Swapping residues in a nanobody against the nickel transport protein from Ferrimonas

The target is the nickel transport protein from Ferrimonas, numbered, like the binder, sequentially along the chain shown: MITLKRFTVLASLALFSASALAHFPIMECWQSNDKVQCQAGWTDGGPAQNYPVTLYDYDDNQLAEQMTDAKSMVQFDKPDSDYYLLYDPSHETTIEVDGADVMLR
The binder is a nanobody, and this is its starting sequence: EVQLVESGGGLVQAGGSLRLSCAASGSISGYIATGWYRQAPGKQRVVVASIFYPSSRLYSNSVKGRFTISRDNAKNTVYLQMNSLKPEDTAVYYCWLMTGDGDLYWGQGTQVTVSS

The two are predicted to dock like this:
């Protein structure tokens, strides 16, 4: 598991597009039992609290939406179908996590 | 040392598709992030799409739903599938990669031109 300290190494990208690269959203998701859990954040290490994360099936139907909590986390019941998650806290960039890439933890 | 070689750019009509490739040569022990920027004439370089390890994908909202970033780990290659291209997508597209030890590499850029 990559630690949060490795995201701070992105500071050298700032030389080319500092503002755009230094602060954009990230999210990692994993499966625990029959749940999908995600931890959101920012590339500069900031917390991502009270932002919507939305679960979709592959027909783009919204299955669920949850707000990130005080620990920047969100949880869903794992659907039986193929699924993906969207996270768009800045309205400029969107994080997409495909359910096929969500690994059991 | 890592070298990034971009390909797949060119001239395409609006509504068309292109697939950009960025192959990493050399020995790569792992990556933290990789992706694509673009720079239109007279404008600053802006993010297009990124992959963060292990699998999160970030898209600029101007391309979300039209562009798809992917990676083939066996080939050390990142792709940008660009569908429903528009004239405002005209730019030089640059790939980049940050390795697990924090080193940053850039490609030379590939021109994408979308005619109306």
């Amino acid at each position: 598991m990559i630690t949060l300290k490795r995201f701070t190494v992105l500071a050298s990208l700032a030389l080319f597009s500092a503002s755009a690269l230094a602060h954009f959203p990230i999210m990692e998701c994993w499966q625990s039992n029959d749940k999908v859990q995600c931890q959101a954040g920012w590339t500069d290490g900031g917390p991502a609290q009270n932002y919507p994360v939305t679960l979709y099936d592959y027909d783009d139907n919204q299955l669920a939406e949850q707000m990130t909590d005080a620990k920047s986390m969100v949880q869903f019941d794992k659907p039986d179908s193929d699924y993906y998650l969207l996270y768009d806290p800045s309205h400029e960039t969107t994080i997409e996590v495909d359910g096929a890439d969500v690994m059991l933890r | 040392e890592v070298q990034l070689v971009e390909s797949g750019g060119g001239l395409v009509q609006a509504g068309g598709s292109l697939r950009l490739s960025c192959a990493a040569s050399g020995s790569i022990s792992g990556y933290i992030a990789t992706g694509w920027y673009r720079q239109a004439p007279g404008k600053q370089r802006v993010v297009v799409a990124s992959i963060f390890y292990p699998s999160s994908r970030l898209y600029s909202n101007s391309v979300k739903g039209r562009f798809t970033i992917s990676r083939d780990n066996a080939k050390n290659t990142v792709y940008l599938q660009m569908n429903s291209l528009k004239p405002e997508d005209t730019a030089v597209y640059y790939c980049w990669l940050m390795t697990g030890d924090g080193d940053l590499y850039w490609g030379q850029g590939t021109q994408v031109t979308v005619s109306s």
The structures and binding effects described here are all computed; none has been measured.

Trial 1. The first swap is P to N at position 54, in CDR2, the second of the binder's three variable loops. The starting design has no dependable predicted placement on the target, so what P54 touches cannot be said. The interaction between the target and the N54 variant is predicted to benefit. The new N54 side chain hydrogen-bonds to the backbone of the target's M27. A likely reason is polarity: asparagine has a side chain that can form such a bond, and proline does not. N54 is carried forward, and this variant becomes the current lead.

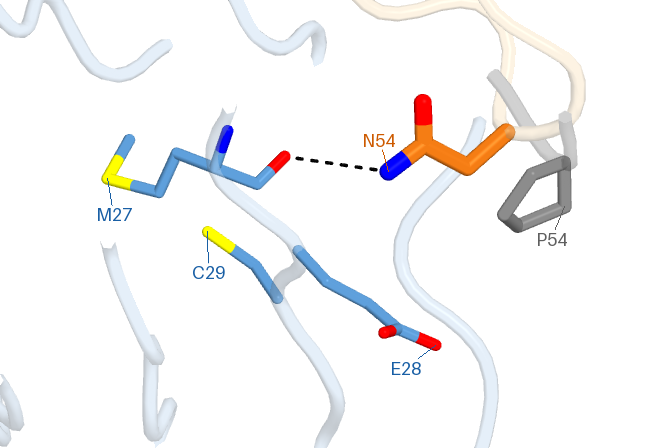
Close-up of P to N at position 54, with the old side chain in gray, the new one in orange and the target's M27, E28 and C29 in blue. In every panel, a dashed line is a polar contact in that particular model; the text follows the consensus of the predictions, so the two can differ.

Trial 2. The swap is T to V at position 99, in CDR3, the third variable loop. In the current lead, T99 has no steady contact with the target. After T to V at position 99, the binder is predicted to bind more loosely. The variant also loses its dependable placement, so no contacts can be read for V99. Valine gives up threonine's hydroxyl group, but with no contact at this position before the swap, the interface does not explain the drop. The lead keeps T99.

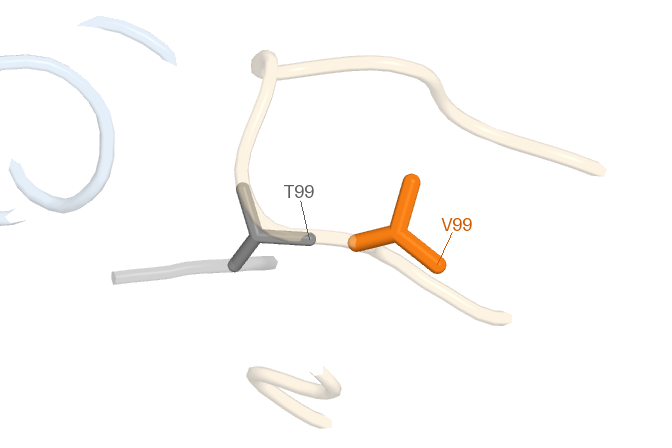
Close-up of T to V at position 99, where no target residue is close enough to be drawn.

Trial 3. The swap is L to F at position 58, in CDR2. L58 lies against the target's P25, T93 and I95, a mostly greasy patch. Following L to F at position 58, the complex with the target is predicted to be far less stable. No dependable placement remains, so the contacts of F58 are unknown. Both side chains are hydrophobic, which makes size the likelier problem: the phenylalanine ring is bulkier than leucine and may not fit where leucine sat. The lead keeps L58.

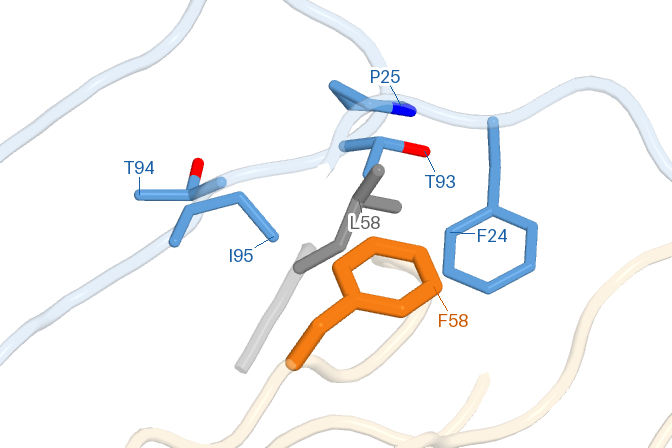
Close-up of L to F at position 58, with the target's F24, P25, T93, T94 and I95.

Trial 4. Two swaps come together: G to S at position 30, in CDR1, the first variable loop, and L to E at position 104, in CDR3. Neither G30 nor L104 has a steady contact with the target. Change: G to S at position 30 with L to E at position 104. Predicted effect on the binder's hold on the target: much tighter. The binder settles into a shifted pose in which E104 lies against the target's L21 and the binder's K64, itself unchanged, gains contact with L86. S30 still touches nothing steadily. A charged residue beside a leucine is not an obvious source of so large a gain, and the two swaps were not separated, so the cause stays open. Both are carried into the new lead.

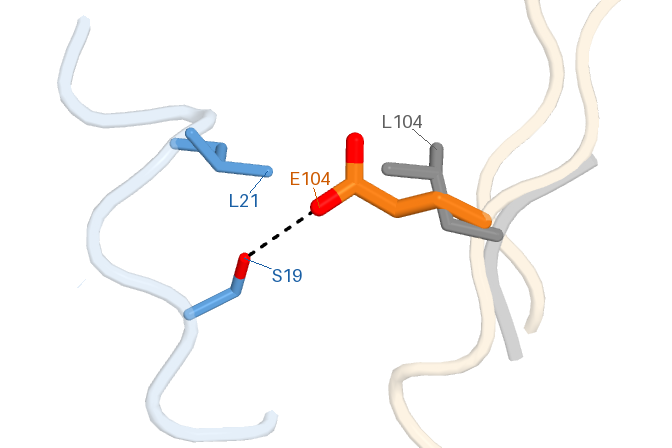
Close-up of L to E at position 104, with the old binder laid onto the new pose and the target's S19 and L21 shown.

Trial 5. Position 58 in CDR2 comes up again, this time with L to G. In the current lead, L58 still rests against the target's P25, T93 and I95. Here is the call for L to G at position 58: binding is predicted to be well down. G58 only grazes T93, T94 and I95. Neighboring contacts go too: the binder's N61 loses its hydrogen bond to D88 and its contact with T93, and K64 comes away from L86. Glycine has no side chain to fill the space, which probably leaves the greasy patch uncovered. The lead keeps L58.

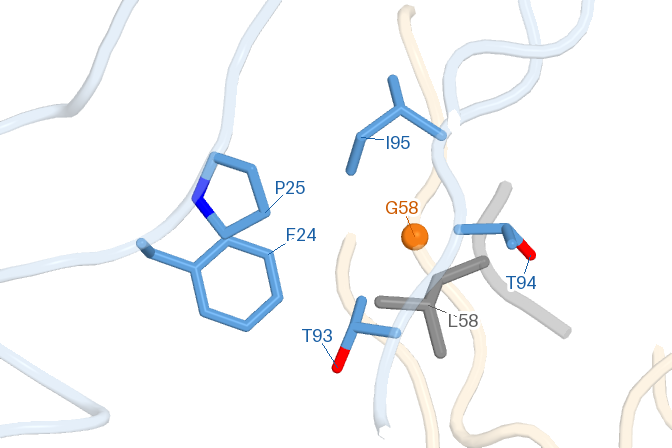
Close-up of L to G at position 58, with the target's F24, P25, T93, T94 and I95.

Trial 6. The swap is S to A at position 56, in CDR2. S56 has only light contact with the target's M27, I95, E96 and V97. The interaction between the target and the A56 variant is predicted to benefit. A56 makes the same light contacts, while the binder's N61 no longer hydrogen-bonds to D88. Alanine lacks serine's hydroxyl group, and the less polar side chain may sit more easily beside M27, I95 and V97. A56 joins the current lead.

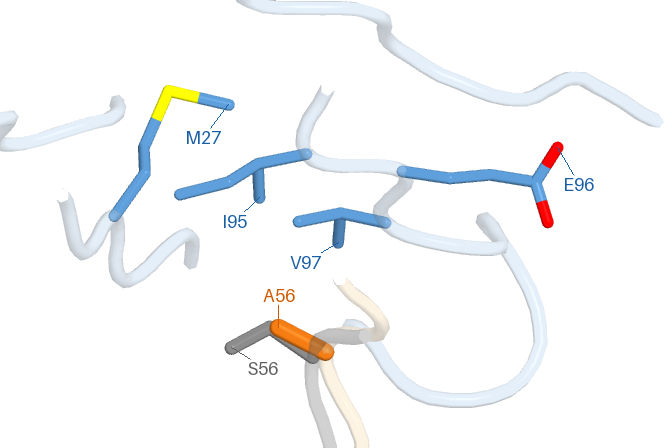
Close-up of S to A at position 56, with the target's M27, I95, E96 and V97.

Trial 7. The swap is D to T at position 103, in CDR3. D103 has no steady contact with the target. After D to T at position 103, the binder is predicted to bind about as before. T103 makes no steady contact either. The swap removes a negative charge, but with nothing held at this position before or after, little change is unsurprising. The lead keeps D103.

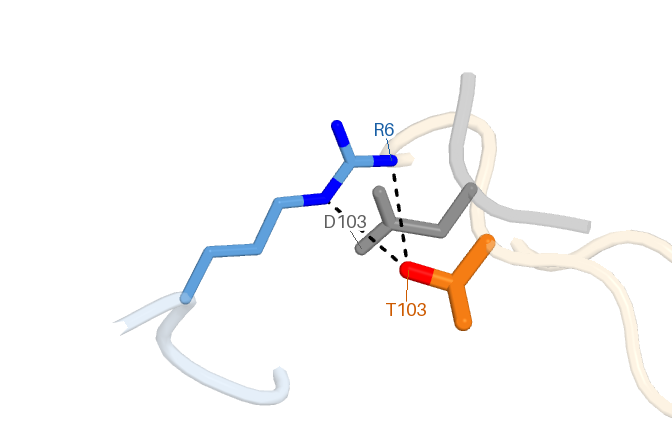
Close-up of D to T at position 103, with the target's R6.

Trial 8. Three swaps come together: R to D at position 57 and Y to F at position 59, both in CDR2, and E to L at position 104, in CDR3. R57 forms a salt bridge with the target's D101, and its backbone hydrogen-bonds with the backbone of E96. Y59 bonds backbone to backbone with T94, and E104 lies against L21. Following this triple swap, the complex with the target is predicted to be far less stable. The dependable placement is gone, and with it any reading of the new contacts. One plausible contributor is charge, since an aspartate at 57 would face the target's own aspartate, but the trial cannot divide the blame. The lead is unchanged.

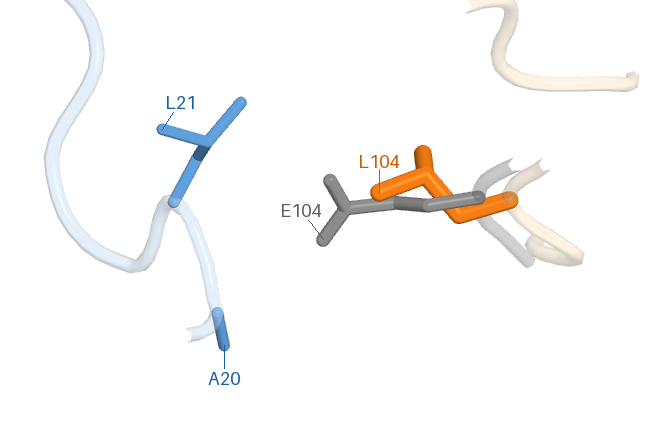
Close-up of E to L at position 104, one of the three swaps, with the variant laid onto the earlier pose and the target's A20 and L21 shown.

Trial 9. Three CDR2 neighbors change at once: N to G at position 54, R to Q at position 57 and L to V at position 58. N54 bonds to the backbone of the target's M27. R57 holds D101 by a salt bridge and E96 backbone to backbone. L58 lies against F24, P25, T93 and I95. Change: N to G at 54, R to Q at 57 and L to V at 58. Predicted effect on the binder's hold on the target: much looser. No dependable placement survives. Glycine has no side chain to bond with, glutamine has no charge for a salt bridge, and valine is smaller than leucine. Any of these may contribute, and none can be singled out. The lead is unchanged.

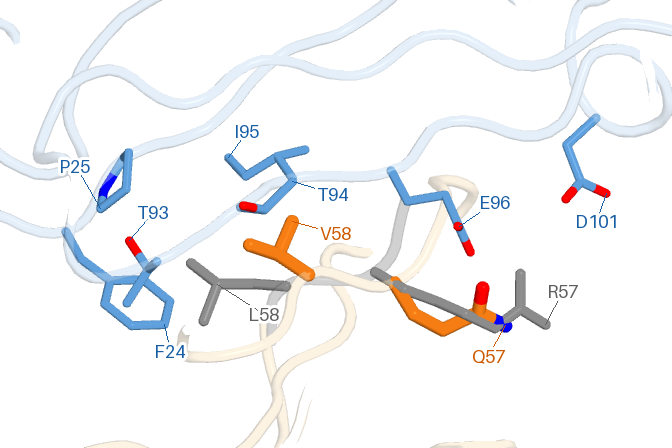
Close-up of R to Q at position 57 and L to V at position 58, with the variant laid onto the earlier pose and the target's F24, P25, T93, T94, I95, E96 and D101 shown.

Trial 10. Three swaps come together: I to L at position 32 and A to M at position 33, both in CDR1, and D to T at position 103, in CDR3. None of the three old residues has a steady contact with the target. Here is the call for this triple swap: binding is predicted to be up. L32 now lies against the target's T43 and M33 against F24, while T103 touches nothing steadily. N61 regains its hydrogen bond to D88, and the binder's F52 gives up its contact with F24. The longer, greasy methionine probably reaches F24 where alanine could not. Since D to T at 103 made little difference alone, the CDR1 pair is the likelier source, though the two were not split. All three swaps enter the new lead.

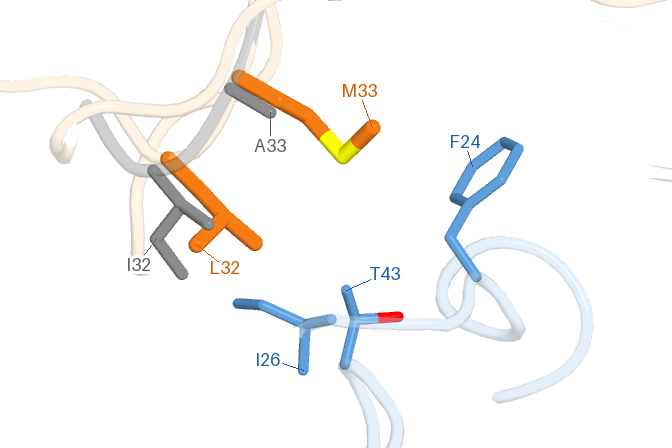
Close-up of I to L at position 32 and A to M at position 33, with the target's F24, I26 and T43.

Trial 11. The swap is Y to S at position 59, in CDR2. Y59 bonds backbone to backbone with the target's T94. The interaction between the target and the S59 variant is predicted to suffer badly. The pose shifts and S59 has no steady contact. R57 loses its salt bridge with the target's D101, and K64 its contact with L86. The lost bond came from the backbone, so the large aromatic side chain may matter by helping to hold this stretch in place, which a small serine would not do. The lead keeps Y59.

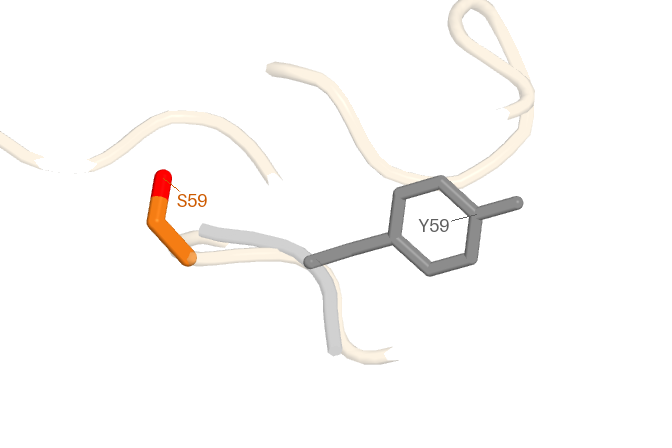
Close-up of Y to S at position 59, with the old binder laid onto the new pose and no target residue close enough to be drawn.

Trial 12. Two swaps come together: L to F at position 32, in CDR1, and R to W at position 57, in CDR2. L32 lies against the target's T43. R57 has its salt bridge with D101 and its backbone bond with E96. After this double swap, the binder is predicted to bind far more loosely. No dependable placement is left. Tryptophan is bulky and uncharged, so it could not keep the salt bridge, which is a probable part of the loss. The share due to F32 is unknown. The lead is unchanged.

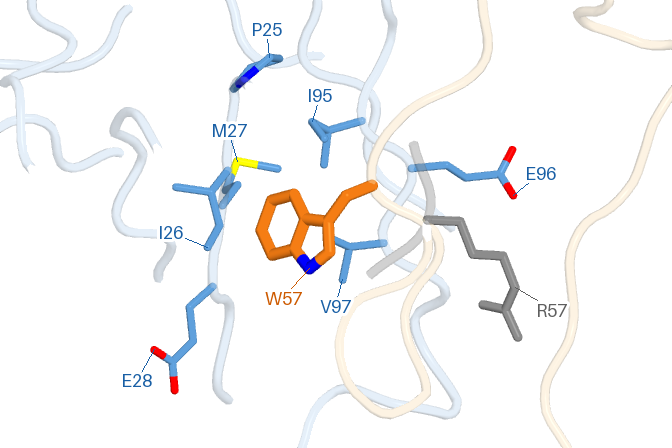
Close-up of R to W at position 57, with the variant laid onto the earlier pose and the target's P25, I26, M27, E28, I95, E96 and V97 shown.

Trial 13. Four swaps come together: Y to S at position 53 and Y to F at position 59, in CDR2, and T to K at position 99 and G to E at position 102, in CDR3. Y53 lightly touches the target's I26 and E28. Y59 bonds backbone to backbone with T94. T99 and G102 have no steady contacts. Following this fourfold swap, the complex with the target is predicted to be more stable. F59 keeps the backbone bond with T94, and E102 brushes A22. S53 and K99 touch nothing steadily. Phenylalanine retains the aromatic ring, which may be why position 59 tolerates it here. The contacts do not show which swap brings the gain. All four are carried forward.

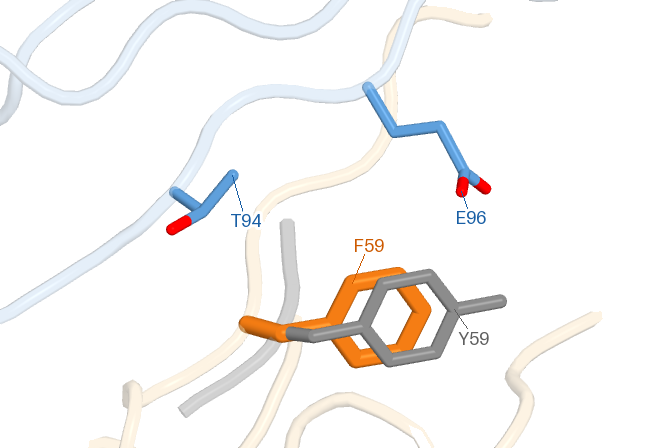
Close-up of Y to F at position 59, with the target's T94 and E96.

Trial 14. L to F at position 58 returns, now on a lead with a different CDR1 and CDR3. L58 lies against the target's F24, P25, T93 and I95. Change: L to F at position 58. Predicted effect on the binder's hold on the target: much looser. Again no dependable placement remains. The altered surroundings have not made room for the ring, if size is indeed the obstacle. The lead keeps L58.

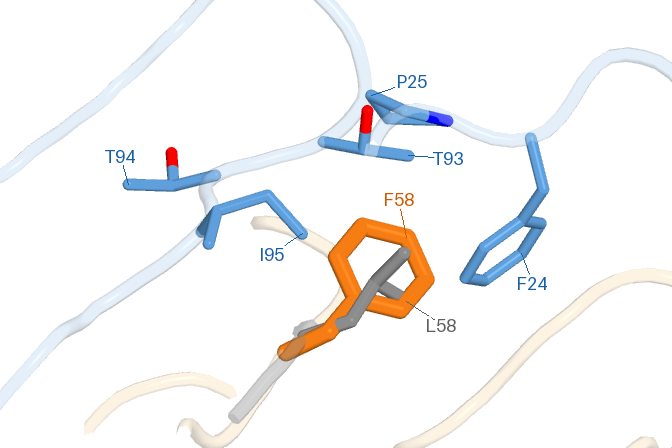
Close-up of L to F at position 58 in the later lead, with the target's F24, P25, T93, T94 and I95.

Trial 15. Two swaps come together: L to I at position 58, in CDR2, and E to P at position 104, in CDR3. L58 lies against the same four target residues, F24, P25, T93 and I95, while E104 no longer has a steady contact. Here is the call for this double swap: binding is predicted to be far down. The placement is lost. Isoleucine is as greasy as leucine but branches differently, so shape may matter at 58. Proline, which is rigid, may equally have disturbed CDR3. The lead is unchanged.

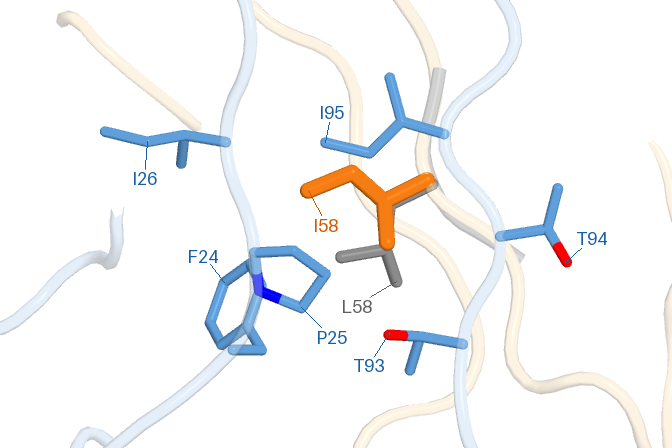
Close-up of L to I at position 58, with the target's F24, P25, I26, T93, T94 and I95.

Trial 16. The swap is N to D at position 54, in CDR2. N54 hydrogen-bonds to the backbone of the target's M27. The interaction between the target and the D54 variant is predicted to suffer badly. D54 has no steady contact, and the binder's F52 moves from I95 to E28. The two side chains are close in size, so the likely culprit is the new negative charge, placed near the target's negative E28. The lead keeps N54.

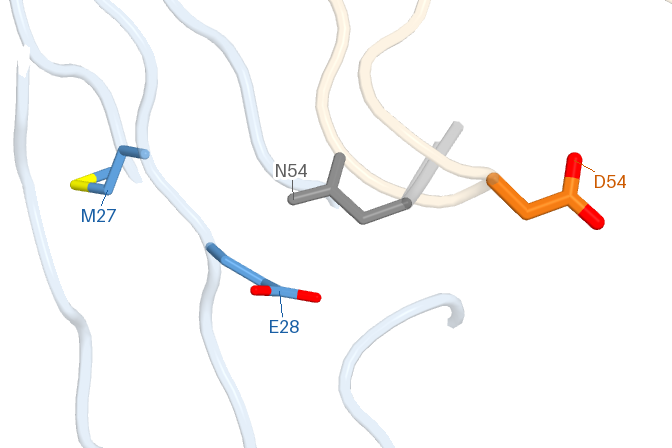
Close-up of N to D at position 54, with the target's M27 and E28.

Trial 17. Four swaps come together: M to L at position 33, in CDR1, F to L at position 52 and R to Q at position 57, in CDR2, and E to D at position 104, in CDR3. M33 lies against the target's F24, and F52 against I26 and I95. R57 holds D101 and E96 as before, and E104 has no steady contact. After this fourfold swap, the binder is predicted to bind far more loosely. No dependable placement remains. Losing the arginine's charge and the phenylalanine's ring could both hurt, but the swaps were not tested apart. The lead is unchanged.

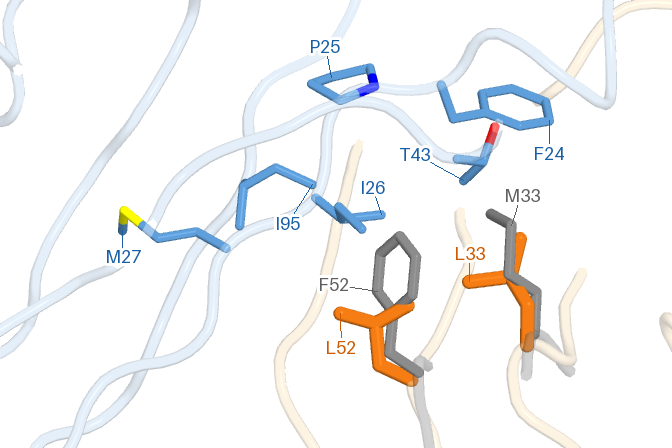
Close-up of M to L at position 33 and F to L at position 52, with the variant laid onto the earlier pose and the target's F24, P25, I26, M27, T43 and I95 shown.

The best design overall is therefore the lead set in trial 13, predicted to bind far better than the start: EVQLVESGGGLVQAGGSLRLSCAASGSISSYLMTGWYRQAPGKQRVVVASIFSNSARLFSNSVKGRFTISRDNAKNTVYLQMNSLKPEDTAVYYCWLMKGDETEYWGQGTQVTVSS

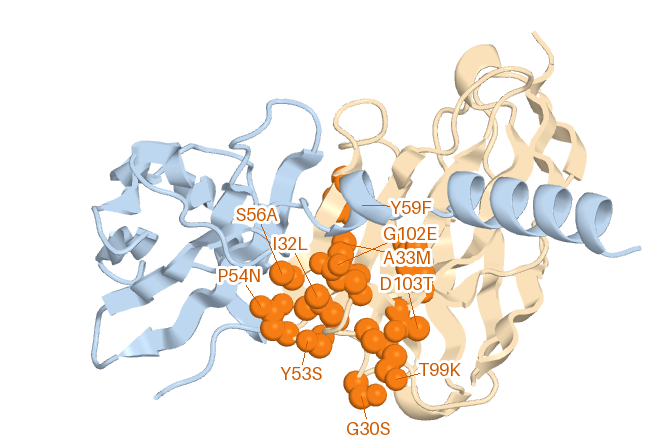
The whole final complex, with the target in pale blue, the binder in pale orange and the side chains that differ from the start as orange spheres.

What this target wants from a binder, as far as the predictions go, is a well-fitted CDR2. Position 58 favors leucine against F24, P25, T93 and I95: phenylalanine and glycine each fail alone, while valine and isoleucine fail only in company. Position 54 favors a neutral, polar asparagine that can bond to the backbone of M27; aspartate is the clearest thing to avoid. Position 57 favors arginine, paired with the target's D101. Aspartate, glutamine and tryptophan all appear in failing groups, though never alone. Position 59 favors an aromatic residue over serine, and alanine at 56 is a modest help.

Around that core, greasy side chains suit the F24 side of the site. Methionine at 33 and phenylalanine at 52 fill this role, though the evidence for both comes from grouped swaps. N61, which bonds with D88, H91, E92 and T94, and K64, which lies against L86 and T94, were never swapped, and the predictions favor leaving them alone. CDR3 is harder to read. Glutamate at 104 arrived with the largest gain, alongside serine at 30, yet its contacts do not explain why. Valine at 99 is best avoided, and position 103 seems indifferent to losing its charge.